Biochemist: The target is a cupin type-1 domain-containing protein from Terriglobia, possibly just one domain of it: MRTLFALTLFTILPALAQTPGDHSRVPPARVPSPYLSAADAQAGLNQLDPKLIASYTGGAVQVGKGLNATVRRRARGPQYAITHPREIEYMVITKGSATLVTGGTLIPPTIDSDPYPNADPNALIRSAKGVQGGLARKVGPGDVIVNLPGTAHWFSEIDGEIEYAEIRVPNVDPAPGIEPFAVSPKK

The starting design is a 68-residue minibinder: MIKLSKLTKDELLFLMVLADNKKEGGAMPTEEEMKIFGINDEQYKKLKEIAKANDPSELFDELQDELF

Where does it sit?

Structural biologist: Its first two helices cover the target's D49 to T57, with the first extending to R72 and R168. The loop between them lies near target Y80, I111 and R126, and helix 4 meets target A60 and Q62. All structures and outcomes here are model predictions, untested by experiment.

Biochemist: What does T30I do? The binder's loop threonine hydrogen-bonds to target Y80 and rests against I111.

Structural biologist: It ranks better and becomes the incumbent. Isoleucine gives up the hydrogen bonding but lies against target Y56, Y80 and I111, a patch that probably prefers a nonpolar neighbour.

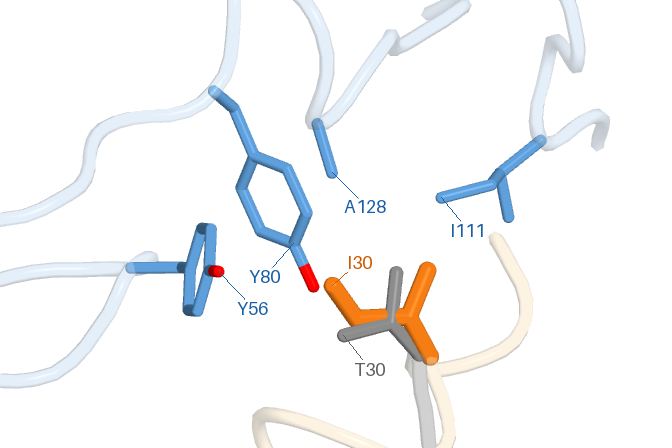
T30I beside target Y56, Y80 and I111, with the old side chain gray, the new orange and target residues blue. Here and below, any dashes link polar atoms that lie close in one sampled model; the text counts only contacts that most of the models share.

Biochemist: And D10F/L13F/F37Y? D10 pairs with target K51, L13 touches target D49 and L52, and F37 target K51, L52 and S55.

Structural biologist: The mutant ranks far worse and cannot be placed reliably. Losing a salt bridge while enlarging neighbouring side chains may spoil the fit.

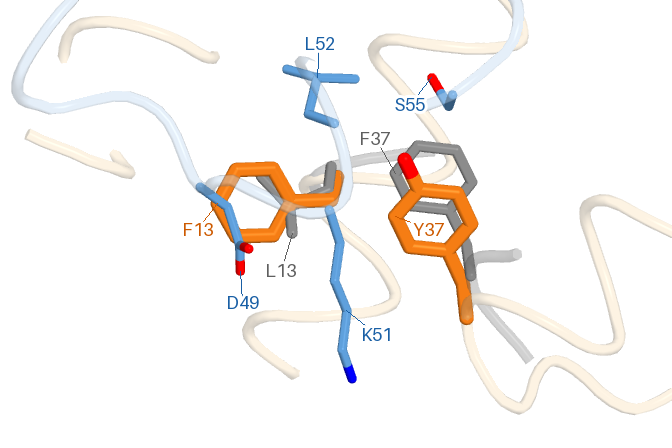
F37Y and L13F with target D49, K51, L52 and S55.

Biochemist: V17A trims a helix 1 side chain resting on target T57.

Structural biologist: That is predicted to diminish binding. Alanine still reaches T57, but presumably fills the space less well.

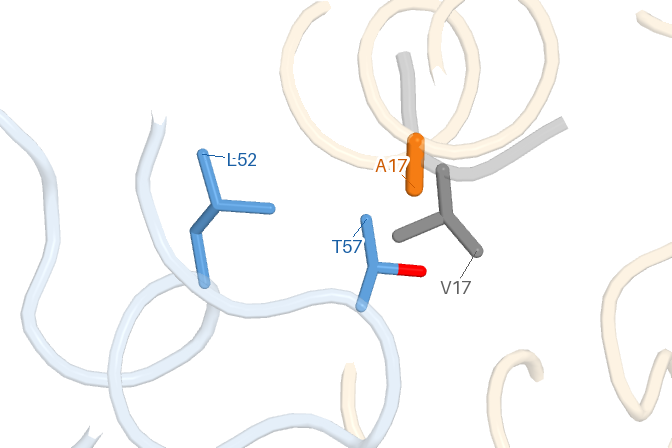
V17A with target L52 and T57.

Biochemist: What about N21Y/I30T/K48R? N21 hydrogen-bonds to target T57 and R126, I30 covers the target's Y80 patch, and K48 pairs with target D114.

Structural biologist: The modelled interaction gets much weaker. Tyrosine keeps those hydrogen bonds and adds target Y80, while arginine trades the salt bridge for target Y116. Restoring threonine probably costs something, but the substitutions cannot be separated.

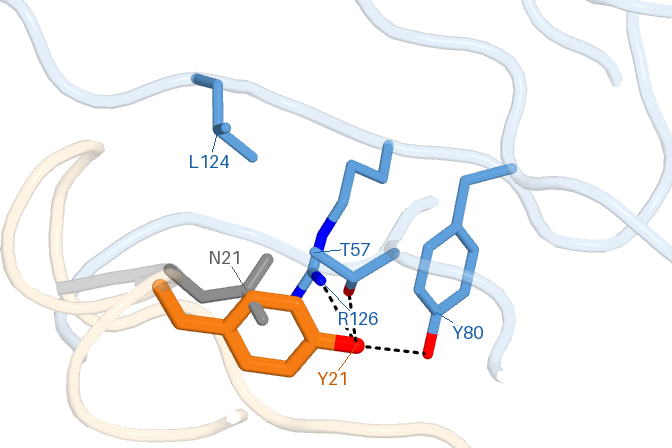
N21Y with target T57, Y80 and R126.

Biochemist: In K9N/D20L/A27L, K9 and D20 start out paired with target D49 and R72, and A27 grazes the target around I111 and R126.

Structural biologist: It is inferior by the score. Both salt bridges go, a plausible cause. L20 lies against target T57 and A60, and L27 only brushes R126.

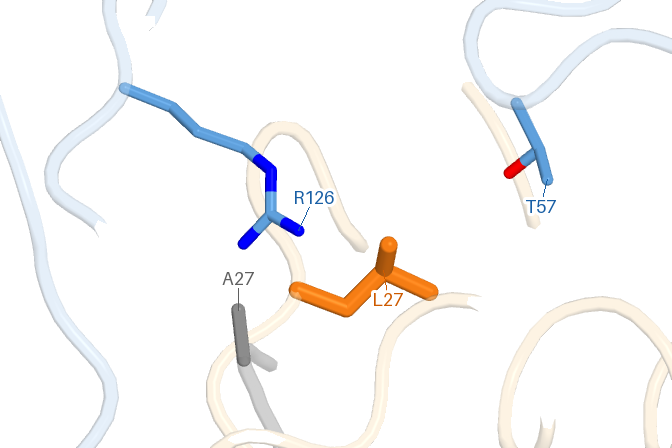
A27L with target T57 and R126, the old binder overlaid on the new pose.

Biochemist: Then A27V/K48D/F60D? Besides that alanine, it replaces the lysine paired with target D114 and the ring on target A60 and Q62.

Structural biologist: This one is predicted to bind far more weakly, in a shifted pose. Valine reaches target I111, but neither aspartate finds a lasting partner, and D48 may be repelled by D114.

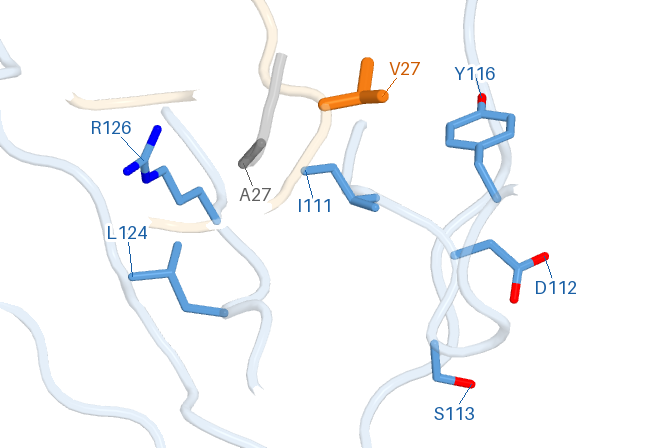
A27V with target I111, L124 and R126.

Biochemist: How does A27I/E32R/E33L fare? A27 makes only glancing contact, E32 leans on target Y56, and E33 hydrogen-bonds to target T57, Y80 and the backbone of Y56 and T57.

Structural biologist: Far worse in the ranking, with no dependable placement. Leucine cannot accept the glutamate's hydrogen bonds, which may be part of the reason.

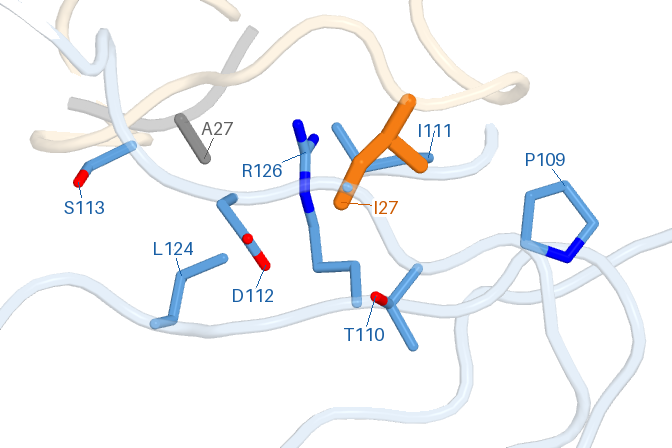
A27I overlaid on the earlier pose, with target I111, L124 and R126.

Biochemist: And D20E/E33P/K52Q? D20 pairs with target R72, E33 makes those hydrogen bonds, and binder K52 pairs with target D114.

Structural biologist: It is greatly inferior by the score, and its position is uncertain. Proline removes the carboxylate and could also distort helix 2.

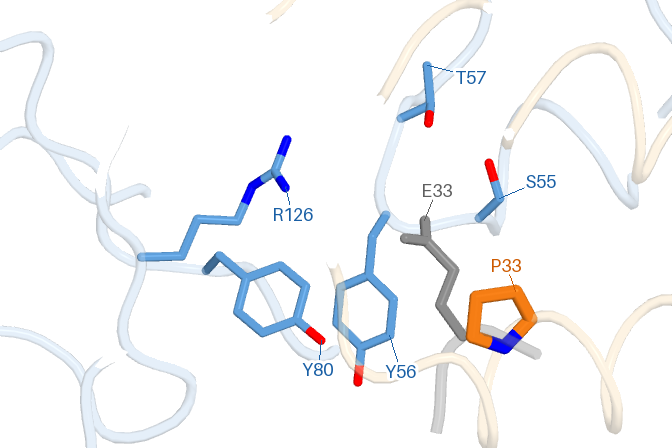
E33P with target S55, Y56, T57 and Y80.

Biochemist: I30W puts a large ring where isoleucine meets target Y56, Y80 and I111.

Structural biologist: The ranking is essentially unchanged, so isoleucine stays. Tryptophan makes no persistent contact, while binder A27 now reaches target I111. The contacts don't clearly explain the tie.

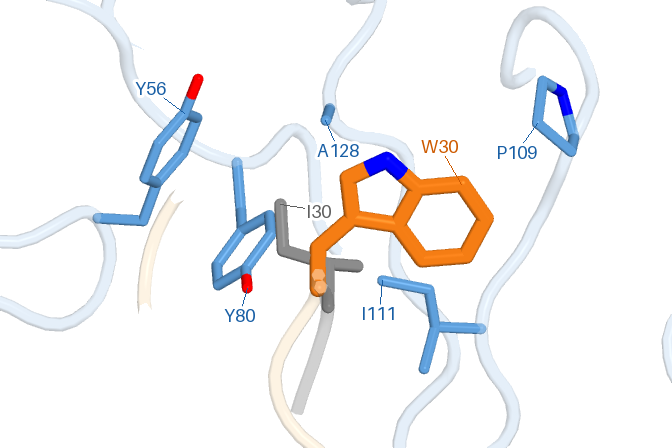
I30W with target Y56, Y80 and I111.

Biochemist: What of N21Q/K23R/F60Y? N21 hydrogen-bonds to target T57 and R126, K23 to target Q62, and F60 lies on target A60 and Q62.

Structural biologist: The set is predicted to boost binding and becomes the incumbent. Arginine keeps the Q62 bond and adds a backbone bond to target R168, despite nearby positive R72. Tyrosine hydrogen-bonds to the target's A60 backbone, while Q21 makes only light contact. The added bonds may help, but no single substitution can take credit.

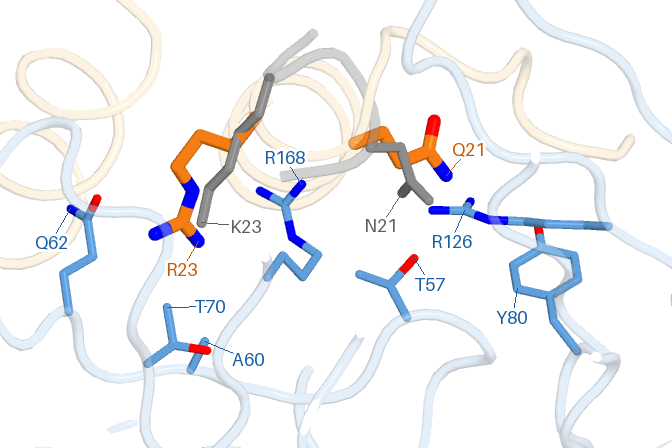
K23R and N21Q with target T57, Q62, R126 and R168.

Biochemist: Take M16Q/G26A/M28A. M16 touches target L52, the G26 backbone bonds to that of target D114, and M28 rests on D114.

Structural biologist: The modelled interaction gets stronger, and all three are kept. Q16 still meets L52. The D114 contacts go, A26 skims target L124 and R126, and the A28 backbone hydrogen-bonds to R126. Perhaps the loop settles better, though the cause isn't isolated.

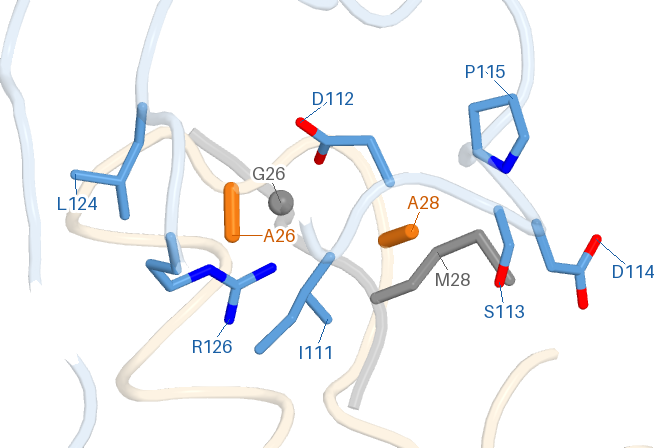
M28A and G26A with target D114, L124 and R126.

Biochemist: And A28L alone, at the alanine whose backbone holds target R126?

Structural biologist: It ranks far worse. Leucine moves against target Y80, the pose shifts, and binder residues 21 and 28 both lose their bonds to R126. Methionine was accommodated earlier, so branching may matter more than size.

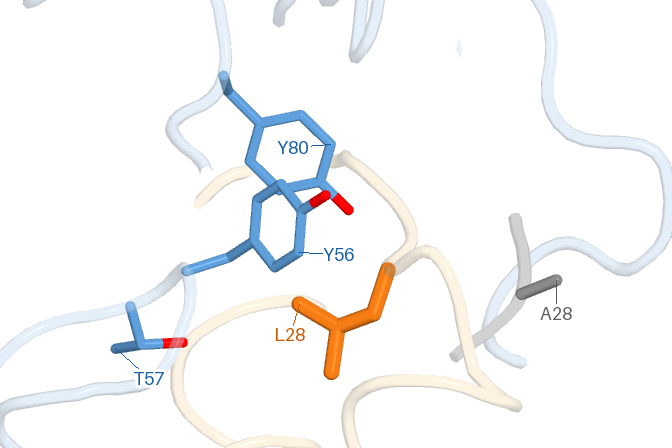
A28L with target Y56, T57 and Y80, the old binder overlaid on the new pose.

Biochemist: In E24Y/Y44E/D61H, E24 starts paired with target R72 and R168, Y44 has no regular partner, and D61 hydrogen-bonds to target Q62.

Structural biologist: The mutant is predicted to bind much more weakly. Y24 lies against target L124 and R168, H61 against target K65, and E44 stays unengaged. Packing apparently cannot replace the lost polar pairings.

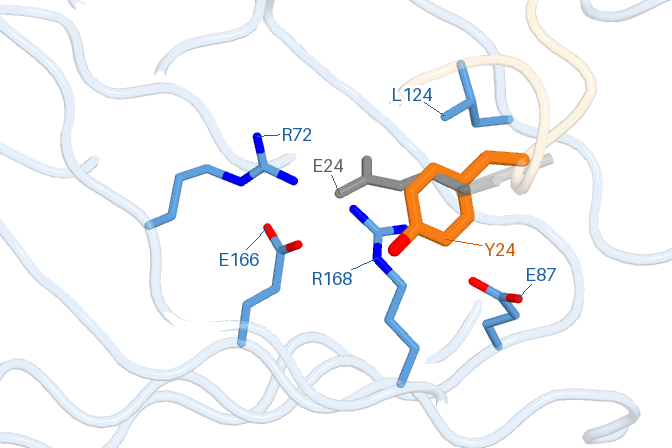
E24Y with target R72, L124, E166 and R168.

Biochemist: What about D20E/E58R/D61W? D20 touches target T57 and pairs with R72, E58 grazes target K65, and D61 bonds to target Q62.

Structural biologist: It is far inferior by the score. E20 keeps the salt bridge but leaves T57, R58 finds no partner, and W61 rests on Q62 and K65 without the hydrogen bond. Removing acids near K65 may contribute.

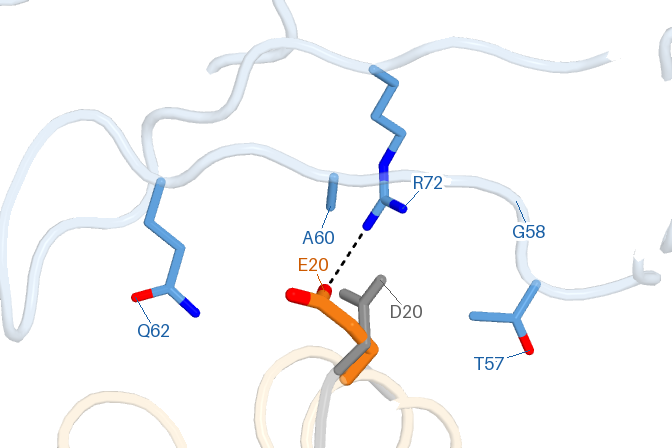
D20E with target T57, Q62 and R72.

Biochemist: And L13R/G25W/I30Y? L13 lies on target D49 and K51, G25 skirts target A123 and L124, and I30 meets target Y80, I111 and R126.

Structural biologist: The modelled interaction becomes far weaker, with no trustworthy pose. Tryptophan may not suit the glycine's turn, and arginine could clash with K51.

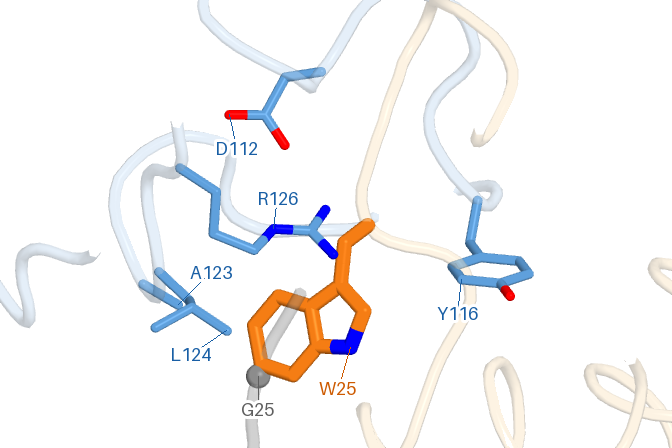
G25W overlaid on the earlier pose, with target A123, L124 and R126.

Biochemist: How about K22I/E33P/E58V? K22 has no lasting contact, E33 hydrogen-bonds along target S55 to T57, and E58 brushes target K65.

Structural biologist: It ranks far worse and cannot be positioned with confidence. Every mutant lacking E33 has behaved this way, which implicates it, although it never changes alone.

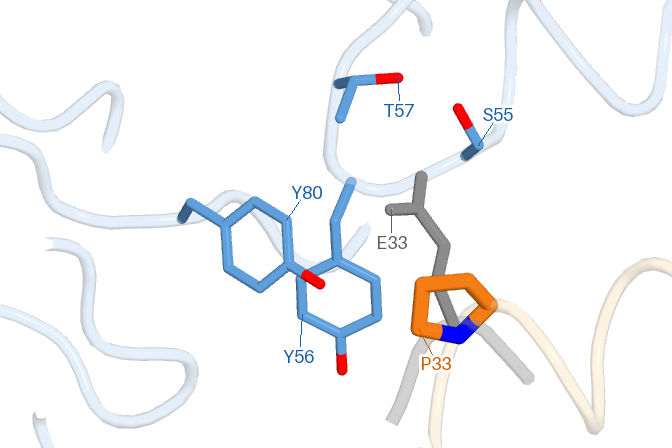
E33P with target S55, Y56, T57 and Y80.

Biochemist: And R23K/E31H/F37L? R23 bonds to target Q62 and R168, E31 is unengaged, and F37 covers target K51 and S55.

Structural biologist: These are predicted to diminish binding greatly, and the pose moves. K23 loses those bonds yet stays near positive R168, L37 keeps only K51, and H31 remains free. Lysine served in earlier designs, so the smaller residue at 37 may share the blame.

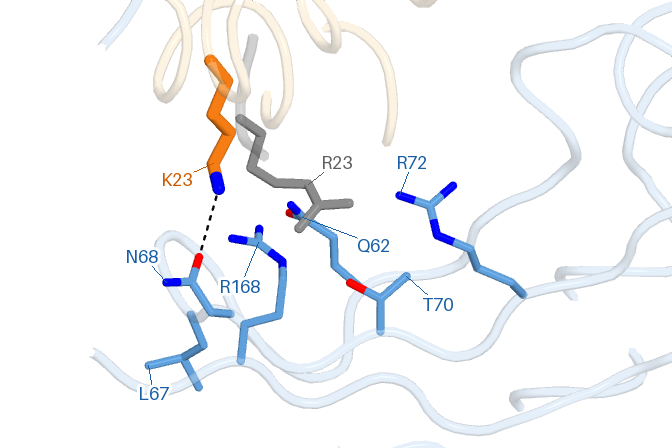
R23K with target Q62, R72 and R168.

Biochemist: Which design comes out best overall?

Structural biologist: The one carrying M16Q/N21Q/K23R/G26A/M28A/T30I/F60Y, which ranks far better than the start and has a confidently predicted interface: MIKLSKLTKDELLFLQVLADQKREGAAAPIEEEMKIFGINDEQYKKLKEIAKANDPSELYDELQDELF

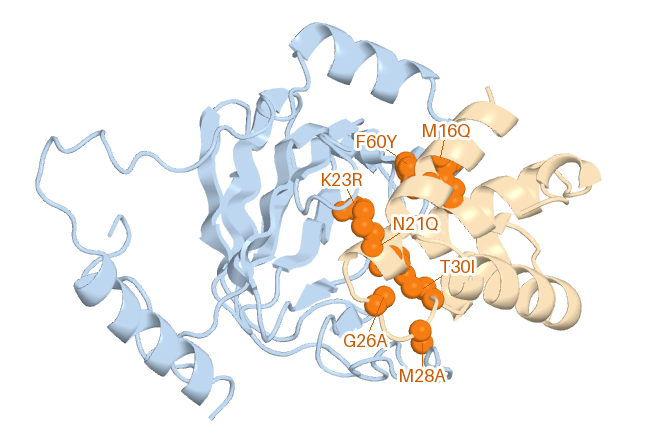
The final complex, target pale blue and binder pale orange, with side chains differing from the start as orange spheres.

Biochemist: So what does this target want from a binder?

Structural biologist: The predictions favor acids at binder positions 20 and 24 facing target R72 and R168, and glutamate at 33 hydrogen-bonding along target S55 to T57. Binder K9 and D10 complement target D49 and K51, with L13 and F37 packing alongside and V17 covering target T57.

In the loop, they favor alanine at 28, its backbone bonded to target R126, and isoleucine at 30 against target Y80 and I111, though tryptophan ties. In the final model, binder Q21 hydrogen-bonds to target T57, Y80 and R126, while R23, Y60 and D61 gather around target A60 and Q62.

Avoid alanine at 17 and leucine at 28, each unfavorable alone. With less certainty, since they come in groups, avoid proline at 33, bulky residues at 25 and 27, and trading salt bridges for hydrophobic contact.